Mutating a minibinder against a Breoghania monooxygenase family protein

The target is an antibiotic biosynthesis monooxygenase family protein from Breoghania sp. Its binding site combines a helical surface with a neighboring strand.

Target sequence: MSNLFSIVEITIKPQQRGAYLDPLRELLRKGATSGAFLSQKIHINPRKPSTVVVTLRWTSEEAMRAFQNSDLIHDFLNETAGCLAGPSIYKTFTIESEQTLL

Starting binder, 93 residues: MEKTFKLKLPKDLNGLGASEVKLIARVDKRGREIFEAILEGEEKPAFRIIIAKNYVQIFDGDKLVAVIFKRKGGKTTKEIILEALRQILKALQ

Structure prediction before any mutation:
Amino acid sequence: MSNLFSIVEITIKPQQRGAYLDPLRELLRKGATSGAFLSQKIHINPRKPSTVVVTLRWTSEEAMRAFQNSDLIHDFLNETAGCLAGPSIYKTFTIESEQTLL
Amino acid sequence: MEKTFKLKLPKDLNGLGASEVKLIARVDKRGREIFEAILEGEEKPAFRIIIAKNYVQIFDGDKLVAVIFKRKGGKTTKEIILEALRQILKALQ
Repeated sequence: MSNLFSIVEITIKPQQRGAYLDPLRELLRKGATSGAFLSQKIHINPRKPSTVVVTLRWTSEEAMRAFQNSDLIHDFLNETAGCLAGPSIYKTFTIESEQTLL
Repeated sequence: MEKTFKLKLPKDLNGLGASEVKLIARVDKRGREIFEAILEGEEKPAFRIIIAKNYVQIFDGDKLVAVIFKRKGGKTTKEIILEALRQILKALQ
């Protein structure tokens, strides 16, 4: 059981968000099927159309490394490179505490 | 086949704690150039930089910290590595 949580900030070229989101959804679906994530979310802000944020809770550190070095991620990065306007930034944290509120 | 060379770091990278890195370079089965950076005075690689056709993956140890997308008007391999090290420094701050 992993406390590893990643936030990925993605900067998209104008009018390319839809073209990026389709392969992104497929990537995350395949990662989930292979057991990479305990959870995964794609976040958008209509007032900031150039920004997509992904949050991931990893199954384990081993699962994170395997996914980030996989053929799947390699193919995804090559396919989507044309959609991006700047670096994608990855920040990984250990979850210190968590509460589910009613 | 591995190749080894040294790269002097400009002053804006002083925050990495070294003035120079040793780079161990190899090519993987997909034709990607893989650079492992060993800080001056250390024995183990600190950073890994993977240069592919359209992207660059940048690792601090085993942790991915950034992906840069390559543009036409091409940067040299040295310029790409320096940019990658700047991303690592940003991630450490």

The site's helical part runs from target Glu61 to Gly82, and a loop leads on to the strand carrying Ser88, Tyr90 and Thr92. The binder's sixth strand pairs with this strand. All structures here are computed models, and all binding outcomes are predictions from them, not measurements. Every mutation is in the binder, and each trial is compared with the best design so far.

1. Binder Tyr55, in strand 5, hydrogen-bonds to target His74 and lies against Leu77 and Asn78. Binder Phe69, in strand 6, covers target Leu77, Ala81 and Leu84. Does changing both tyrosine 55 and phenylalanine 69 to leucine hurt binding? Result: Yes, it hurts predicted binding. Leu55 reaches only target Leu77, and Leu69 only Leu84. Reduced coverage of the helix may be responsible, though neither mutation is tested alone.

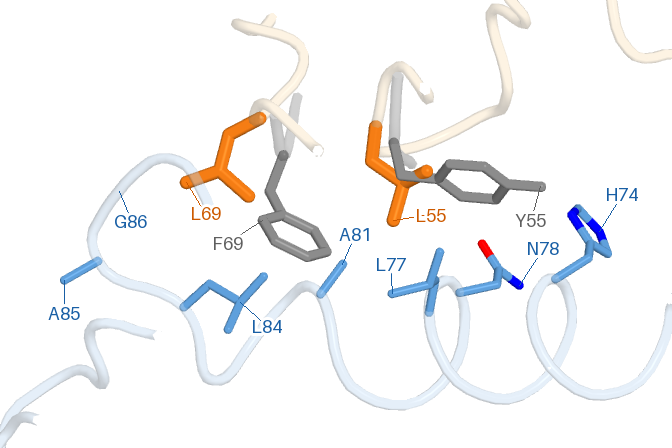
Tyrosine 55 and phenylalanine 69 to leucine near target His74, Leu77 and Leu84, with old side chains gray, new ones orange and target residues blue. Throughout, dashed lines are the polar contacts of just the one model drawn; the text counts only contacts that most of the models share.

2. In strand 6, binder Val65 pairs with the backbone of target Tyr90, while Phe69 covers the patch around target Leu77. Statement: valine 65 to methionine with phenylalanine 69 to methionine would impair recognition. True? Result: True, predicted recognition is impaired. Met65 keeps the backbone bond, while Met69 moves to target Lys13, Ala81 and Gly82. The contacts do not settle which mutation is costly.

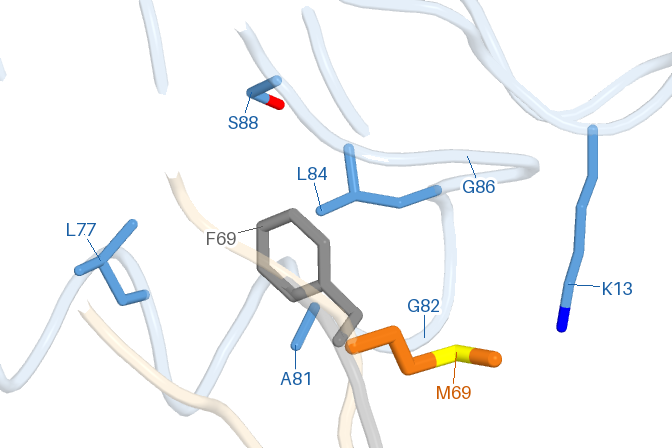
Phenylalanine 69 to methionine, with target Lys13, Leu77, Ala81 and Gly82.

3. Binder Leu64, in strand 6, rests against target Gln68 and Tyr90, and the binder's loop residue Arg71 hydrogen-bonds to the backbone of target Ala85. How does leucine 64 to serine with arginine 71 to glutamate look for binding? Result: Unremarkable, with predicted binding about the same. Ser64 keeps both neighbors and adds a backbone hydrogen bond to target Gln68. Glu71 makes no lasting contact, suggesting that the arginine's bond is dispensable or compensated.

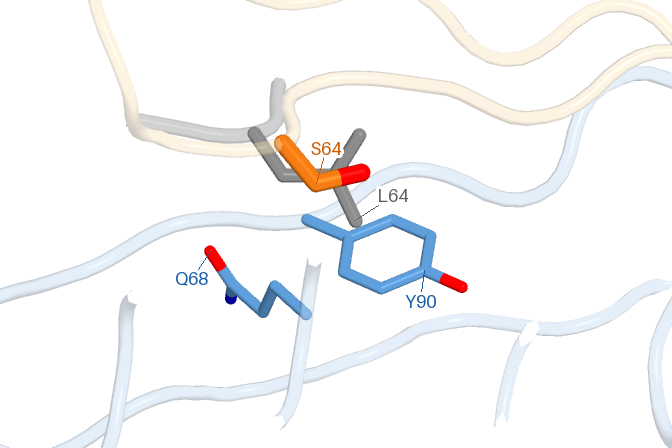
Leucine 64 to serine beside target Gln68 and Tyr90.

4. Binder Tyr55 spans target His74, Leu77 and Asn78, and Arg71 reaches target Ala85. If tyrosine 55 to alanine and arginine 71 to glutamine were made, would the binder be stronger or weaker? Result: Weaker, by prediction. Ala55 touches target Leu77 and bonds through its backbone to Asn78, but loses His74, while Gln71 disengages. Since trial 3 tolerates losing Arg71, the missing ring is the likelier cause.

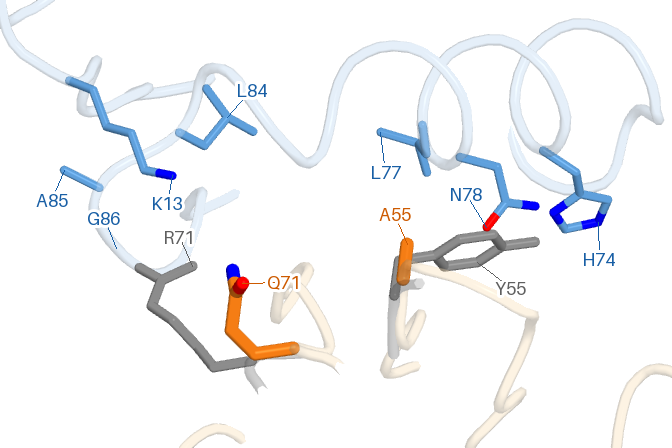
Tyrosine 55 to alanine and arginine 71 to glutamine, with target His74, Leu77, Asn78 and Ala85.

5. Binder Lys53, in a loop, grazes target Asn78, and Ala66, in strand 6, skims target Ser88, Ile89 and Tyr90. Does lysine 53 to glutamate with alanine 66 to lysine hurt binding? Result: Yes, modeled binding suffers. Glu53 has no stable partner, and Lys66 leans on target Ile89. These small contact changes leave the loss unexplained.

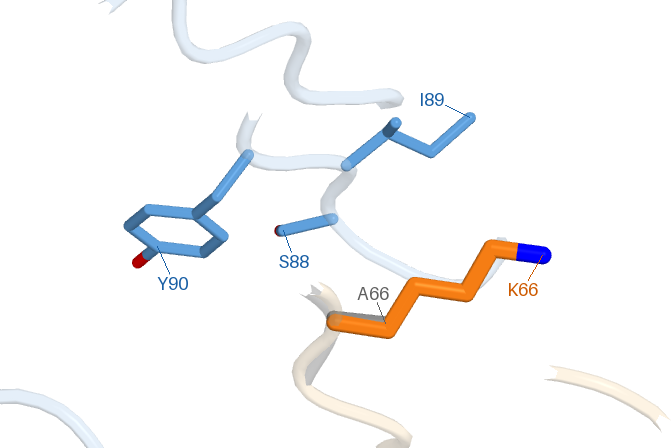
Alanine 66 to lysine beside target Ser88, Ile89 and Tyr90.

6. Binder Asp62, in a loop, forms a salt bridge with target Arg65, and Leu64 touches target Gln68 and Tyr90. Statement: aspartate 62 to asparagine with leucine 64 to glutamine would impair recognition. True? Result: Not true; predicted recognition improves, and both mutations are carried forward. Asn62 stays against target Arg65 and hydrogen-bonds to Glu61. Gln64 hydrogen-bonds to target Tyr90, and binder Phe59 now meets target Gln68. Amides can both donate and accept hydrogen bonds, which may suit this mixed polar surface.

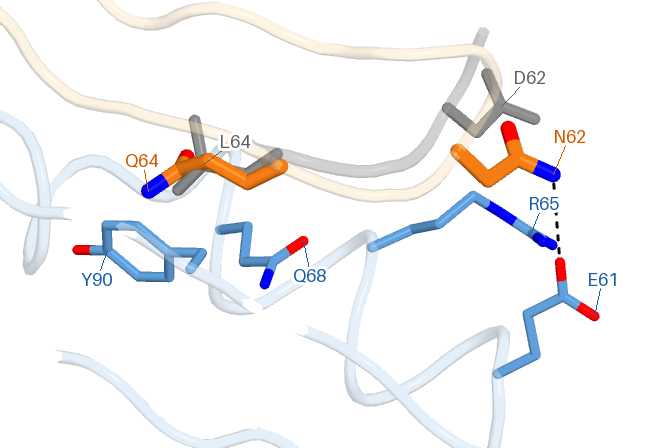
Aspartate 62 to asparagine and leucine 64 to glutamine, with target Glu61, Arg65, Gln68 and Tyr90.

7. Binder Arg48, in strand 4, hydrogen-bonds to target Asn69, as Tyr55 does to target His74. How does arginine 48 to histidine with tyrosine 55 to phenylalanine look for binding? Result: Unremarkable, with little predicted change. His48 only brushes target Asn69, while Phe55 loses the hydrogen bond but still covers target His74, Leu77 and Asn78. Together with the leucine and alanine trials, this suggests that the ring matters more than its hydroxyl.

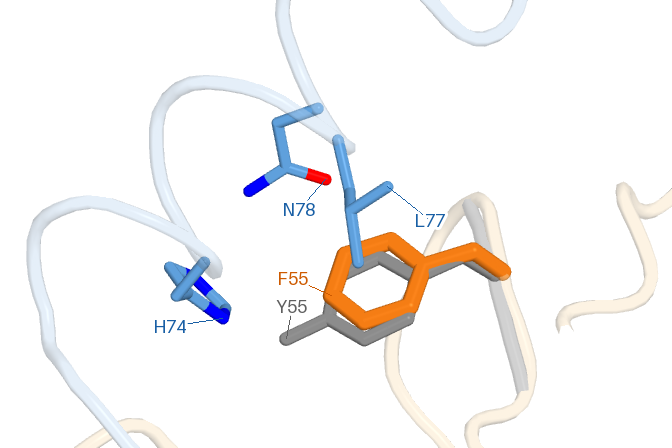
Tyrosine 55 to phenylalanine, with target His74, Leu77 and Asn78.

8. Binder Val65 pairs with the backbone of target Tyr90, and Ala66 lightly touches the same strand. If valine 65 to alanine and alanine 66 to threonine were made, would the binder be stronger or weaker? Result: Neither; the prediction is comparable to before. The binder shifts, and Thr66 takes over the backbone bond to target Tyr90, which probably preserves the strand pairing.

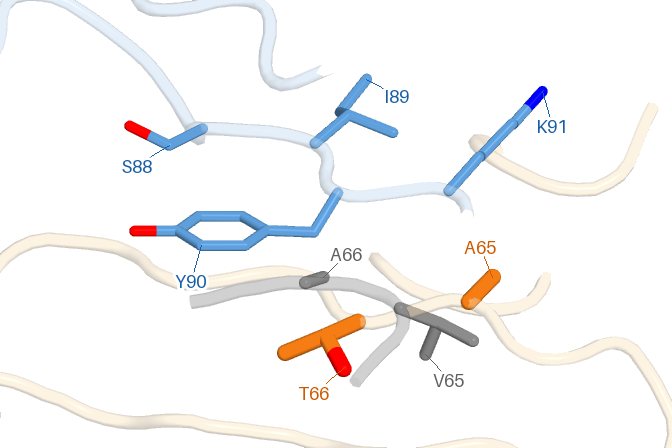
Valine 65 to alanine and alanine 66 to threonine along target Ser88 to Lys91.

9. Binder Asn62 contacts target Glu61 and Arg65, and Gln64 hydrogen-bonds to target Tyr90. Does asparagine 62 to aspartate with glutamine 64 to methionine hurt binding? Result: Yes, it is predicted to. Asp62 regains the salt bridge to target Arg65 but sits near the like-charged Glu61. Met64 touches target Gln68 and Tyr90 without the hydrogen bond to the latter, and binder Phe69 leaves target Leu77. Several of these changes may contribute together.

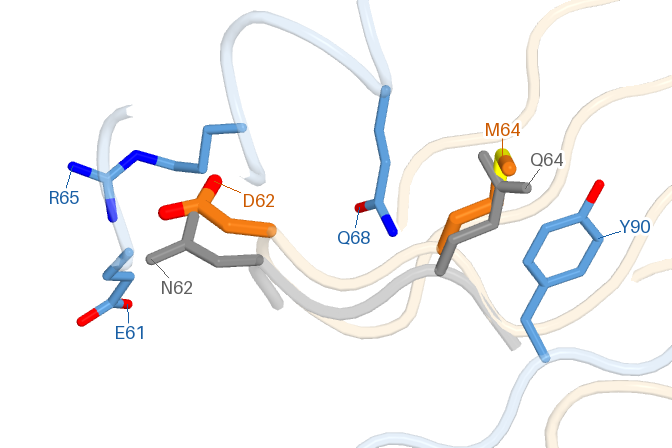
Asparagine 62 to aspartate and glutamine 64 to methionine, with target Glu61, Arg65, Gln68 and Tyr90.

10. Binder Gln57, in strand 5, bonds to the backbone of target Gln68 and touches Leu77. Binder Val67, in strand 6, sits against target Leu77 and Tyr90 and pairs with the Ser88 backbone. Statement: glutamine 57 to aspartate with valine 67 to isoleucine would impair recognition. True? Result: True, and the predicted loss is large. Ile67 keeps valine's contacts, but Asp57 hardly reaches target Gln68, and binder Gln64 loses its bond to target Tyr90. A short, charged side chain near a hydrophobic patch, crowding by isoleucine, or both could be responsible.

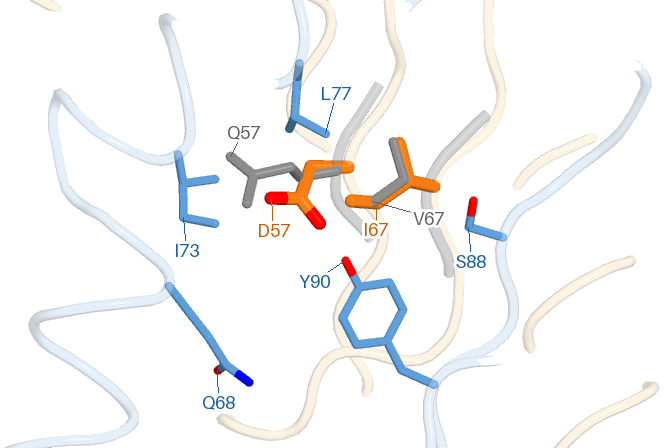
Glutamine 57 to aspartate and valine 67 to isoleucine, with target Gln68, Leu77, Ser88 and Tyr90.

11. Binder Asn54, in a loop, hydrogen-bonds to target Asn78, and Lys63, in strand 6, rests on target Thr92. How does asparagine 54 to arginine with lysine 63 to arginine look for binding? Result: Promising: predicted binding improves, and both mutations are carried forward. Arg54 bonds to the backbone of target Asn78 and lies against Ala81, while Arg63 stays on target Thr92. The longer reach at position 54 is a plausible reason, though it is not isolated.

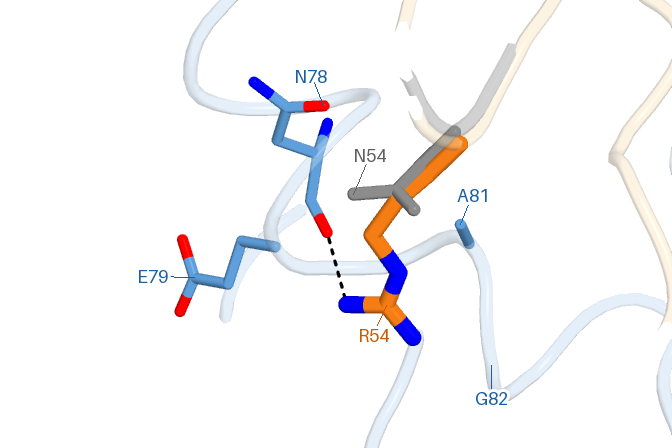
Asparagine 54 to arginine, with target Asn78, Glu79, Ala81 and Gly82.

12. Binder Arg30, in a loop, forms a salt bridge with target Asp71 and touches His74, while binder Arg71 now has no lasting contact. If arginine 30 to phenylalanine and arginine 71 to glutamate were made, would the binder be stronger or weaker? Result: Weaker in the model. Phe30 touches the same residues but cannot pair with a charge, so an unreplaced salt bridge may explain the loss.

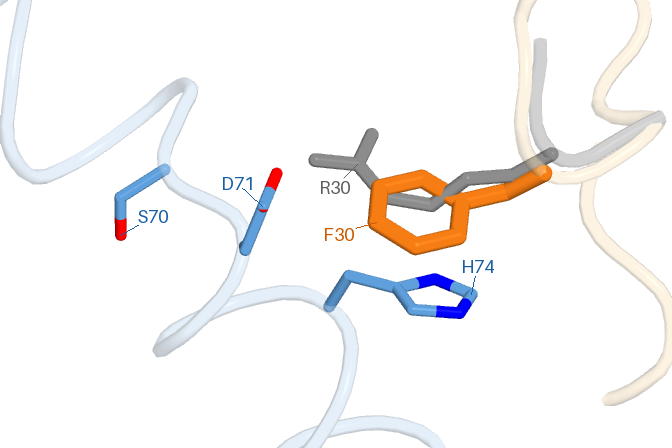
Arginine 30 to phenylalanine, with target Ser70, Asp71 and His74.

13. Binder Gln64 bonds to target Tyr90, and Val67 contacts target Leu77, Ser88 and Tyr90. Does glutamine 64 to glutamate with valine 67 to leucine hurt binding? Result: Yes, predicted binding falls. The binder shifts, with Glu64 pairing to the backbone of target Thr92 and Leu67 moving to target Pro87. Binder Arg48 and Gln57 also lose their hydrogen bonds. Leucine may fit valine's space poorly, though glutamate could share the blame.

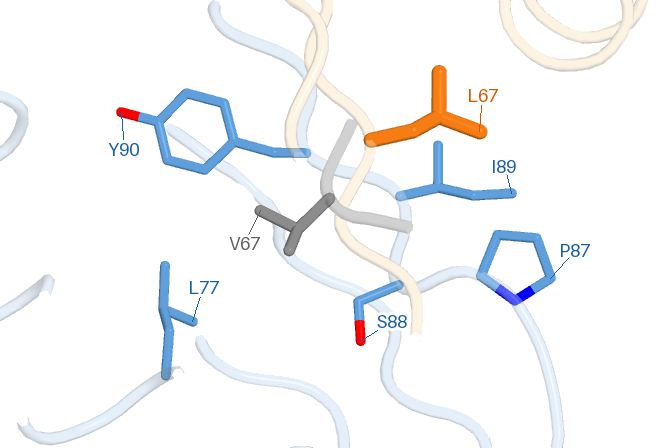
Valine 67 to leucine, with target Leu77, Pro87, Ser88 and Tyr90.

14. Binder Ile58, in strand 5, has no regular target contact, and Gln87, in the helix, grazes target Pro87 and Ile89. Statement: isoleucine 58 to valine with glutamine 87 to leucine would impair recognition. True? Result: Not true; predicted recognition stays steady. Leu87 settles against target Pro87, and binder Arg71 regains its bond to target Ala85, but these peripheral contacts apparently add little.

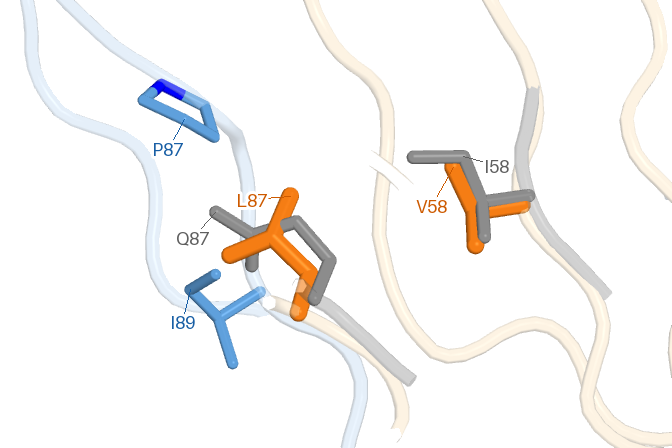
Isoleucine 58 to valine and glutamine 87 to leucine, with target Pro87 and Ile89.

15. Binder Asn62 now touches only target Arg65, and Gln64 bonds to target Tyr90. How does asparagine 62 to aspartate with glutamine 64 to lysine look for binding? Result: Unremarkable, with computed binding about level. Asp62 again pairs with target Arg65 close to Glu61, and Lys64 lies along target Gln68 and Tyr90 without a hydrogen bond. Comparison with trial 9 hints that position 64 prefers a polar tip to methionine, although the surrounding design differs.

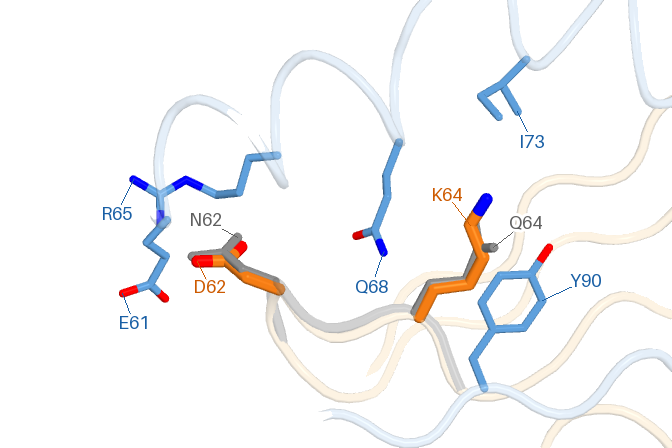
Asparagine 62 to aspartate and glutamine 64 to lysine, with target Glu61, Arg65, Gln68 and Tyr90.

16. Binder Arg30 pairs with target Asp71, and Phe69 covers target Leu77, Ala81 and Leu84. If arginine 30 to phenylalanine and phenylalanine 69 to glycine were made, would the binder be stronger or weaker? Result: Neither; expected binding is comparable. Phe30 rests on target Asp71 and His74, and Gly69 makes only faint contact. Binder Lys29 takes over the salt bridge, which may explain the difference from trial 12, and binder Ile68 meets target Pro87.

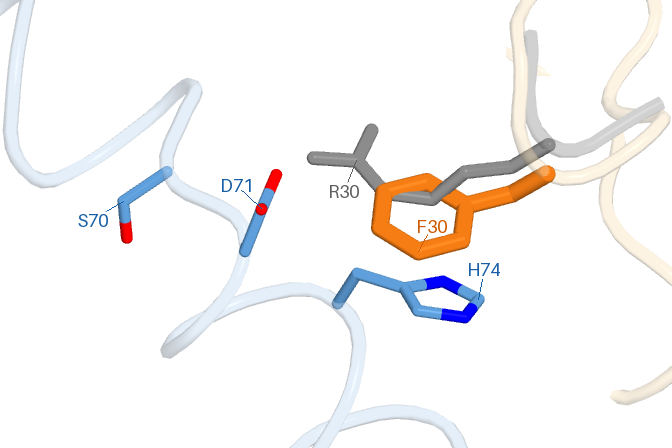
Arginine 30 to phenylalanine beside target Asp71 and His74.

17. Binder Gln64 and Val67 both touch target Tyr90, and the valine also meets target Leu77 and Ser88. Does glutamine 64 to valine with valine 67 to tyrosine hurt binding? Result: Yes, predicted binding drops sharply. The binder is displaced: Val64 pairs with the backbone of target Thr92, Tyr67 moves to target Ile89, and Tyr55 stops lying against target His74. As in trials 10 and 13, extra bulk at position 67 is a likely contributor.

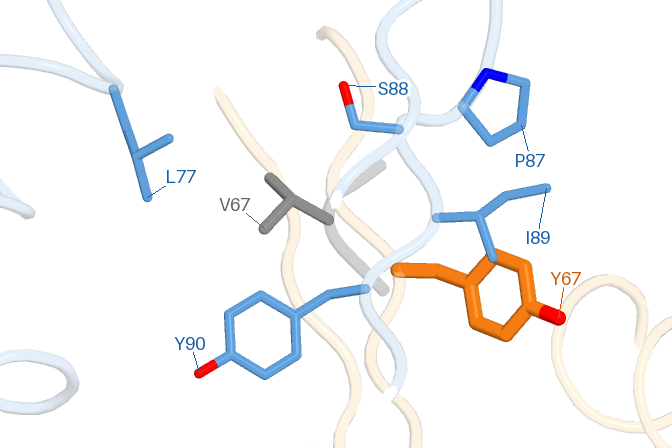
Valine 67 to tyrosine, with target Leu77, Ser88, Ile89 and Tyr90.

18. Binder Phe69 covers target Leu77, Ala81 and Leu84, while Arg71 has no stable partner. Statement: phenylalanine 69 to glycine with arginine 71 to glutamate would impair recognition. True? Result: Not true; modeled recognition holds steady. Gly69 only skims the patch and Glu71 stays unengaged, but binder Ile68 and Gln87 meet target Pro87, perhaps compensating. Losing this ring therefore seems insufficient to explain trials 1 and 2.

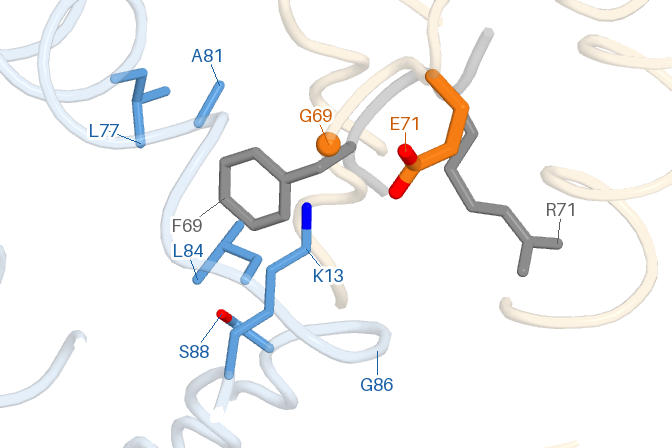
Phenylalanine 69 to glycine and arginine 71 to glutamate, with target Leu77, Ala81 and Leu84.

The best design overall comes from trial 11 and is predicted to bind better than the start, with a confidently modeled interface. It carries asparagine 54 to arginine, aspartate 62 to asparagine, lysine 63 to arginine and leucine 64 to glutamine.

Final sequence: MEKTFKLKLPKDLNGLGASEVKLIARVDKRGREIFEAILEGEEKPAFRIIIAKRYVQIFDGNRQVAVIFKRKGGKTTKEIILEALRQILKALQ

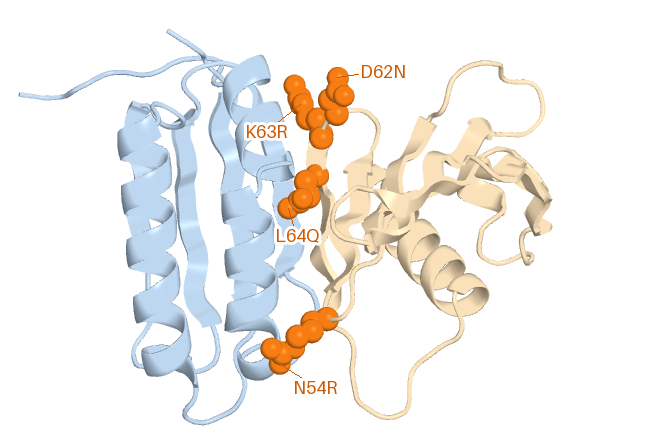
The final complex, with the target pale blue, the binder pale orange and side chains that differ from the start as orange spheres.

The predictions favor a binder that pairs its sixth strand with target Ser88 and Tyr90 while covering target His74, Leu77 and Asn78. At the center, they favor an aromatic ring at binder position 55, glutamine at 57 and a compact valine at 67. Around this core, they favor amides at 62 and 64, arginines at 54 and 63, and a positive side chain within reach of target Asp71. Binder position 71 appears permissive, and 69 tolerates glycine, although designs with leucine or methionine there fare worse.

The predictions argue against smaller aliphatic residues at binder position 55, and most strongly against designs with aspartate at 57 or added bulk at 67. Because every trial changes two residues, these preferences for individual positions remain inferences.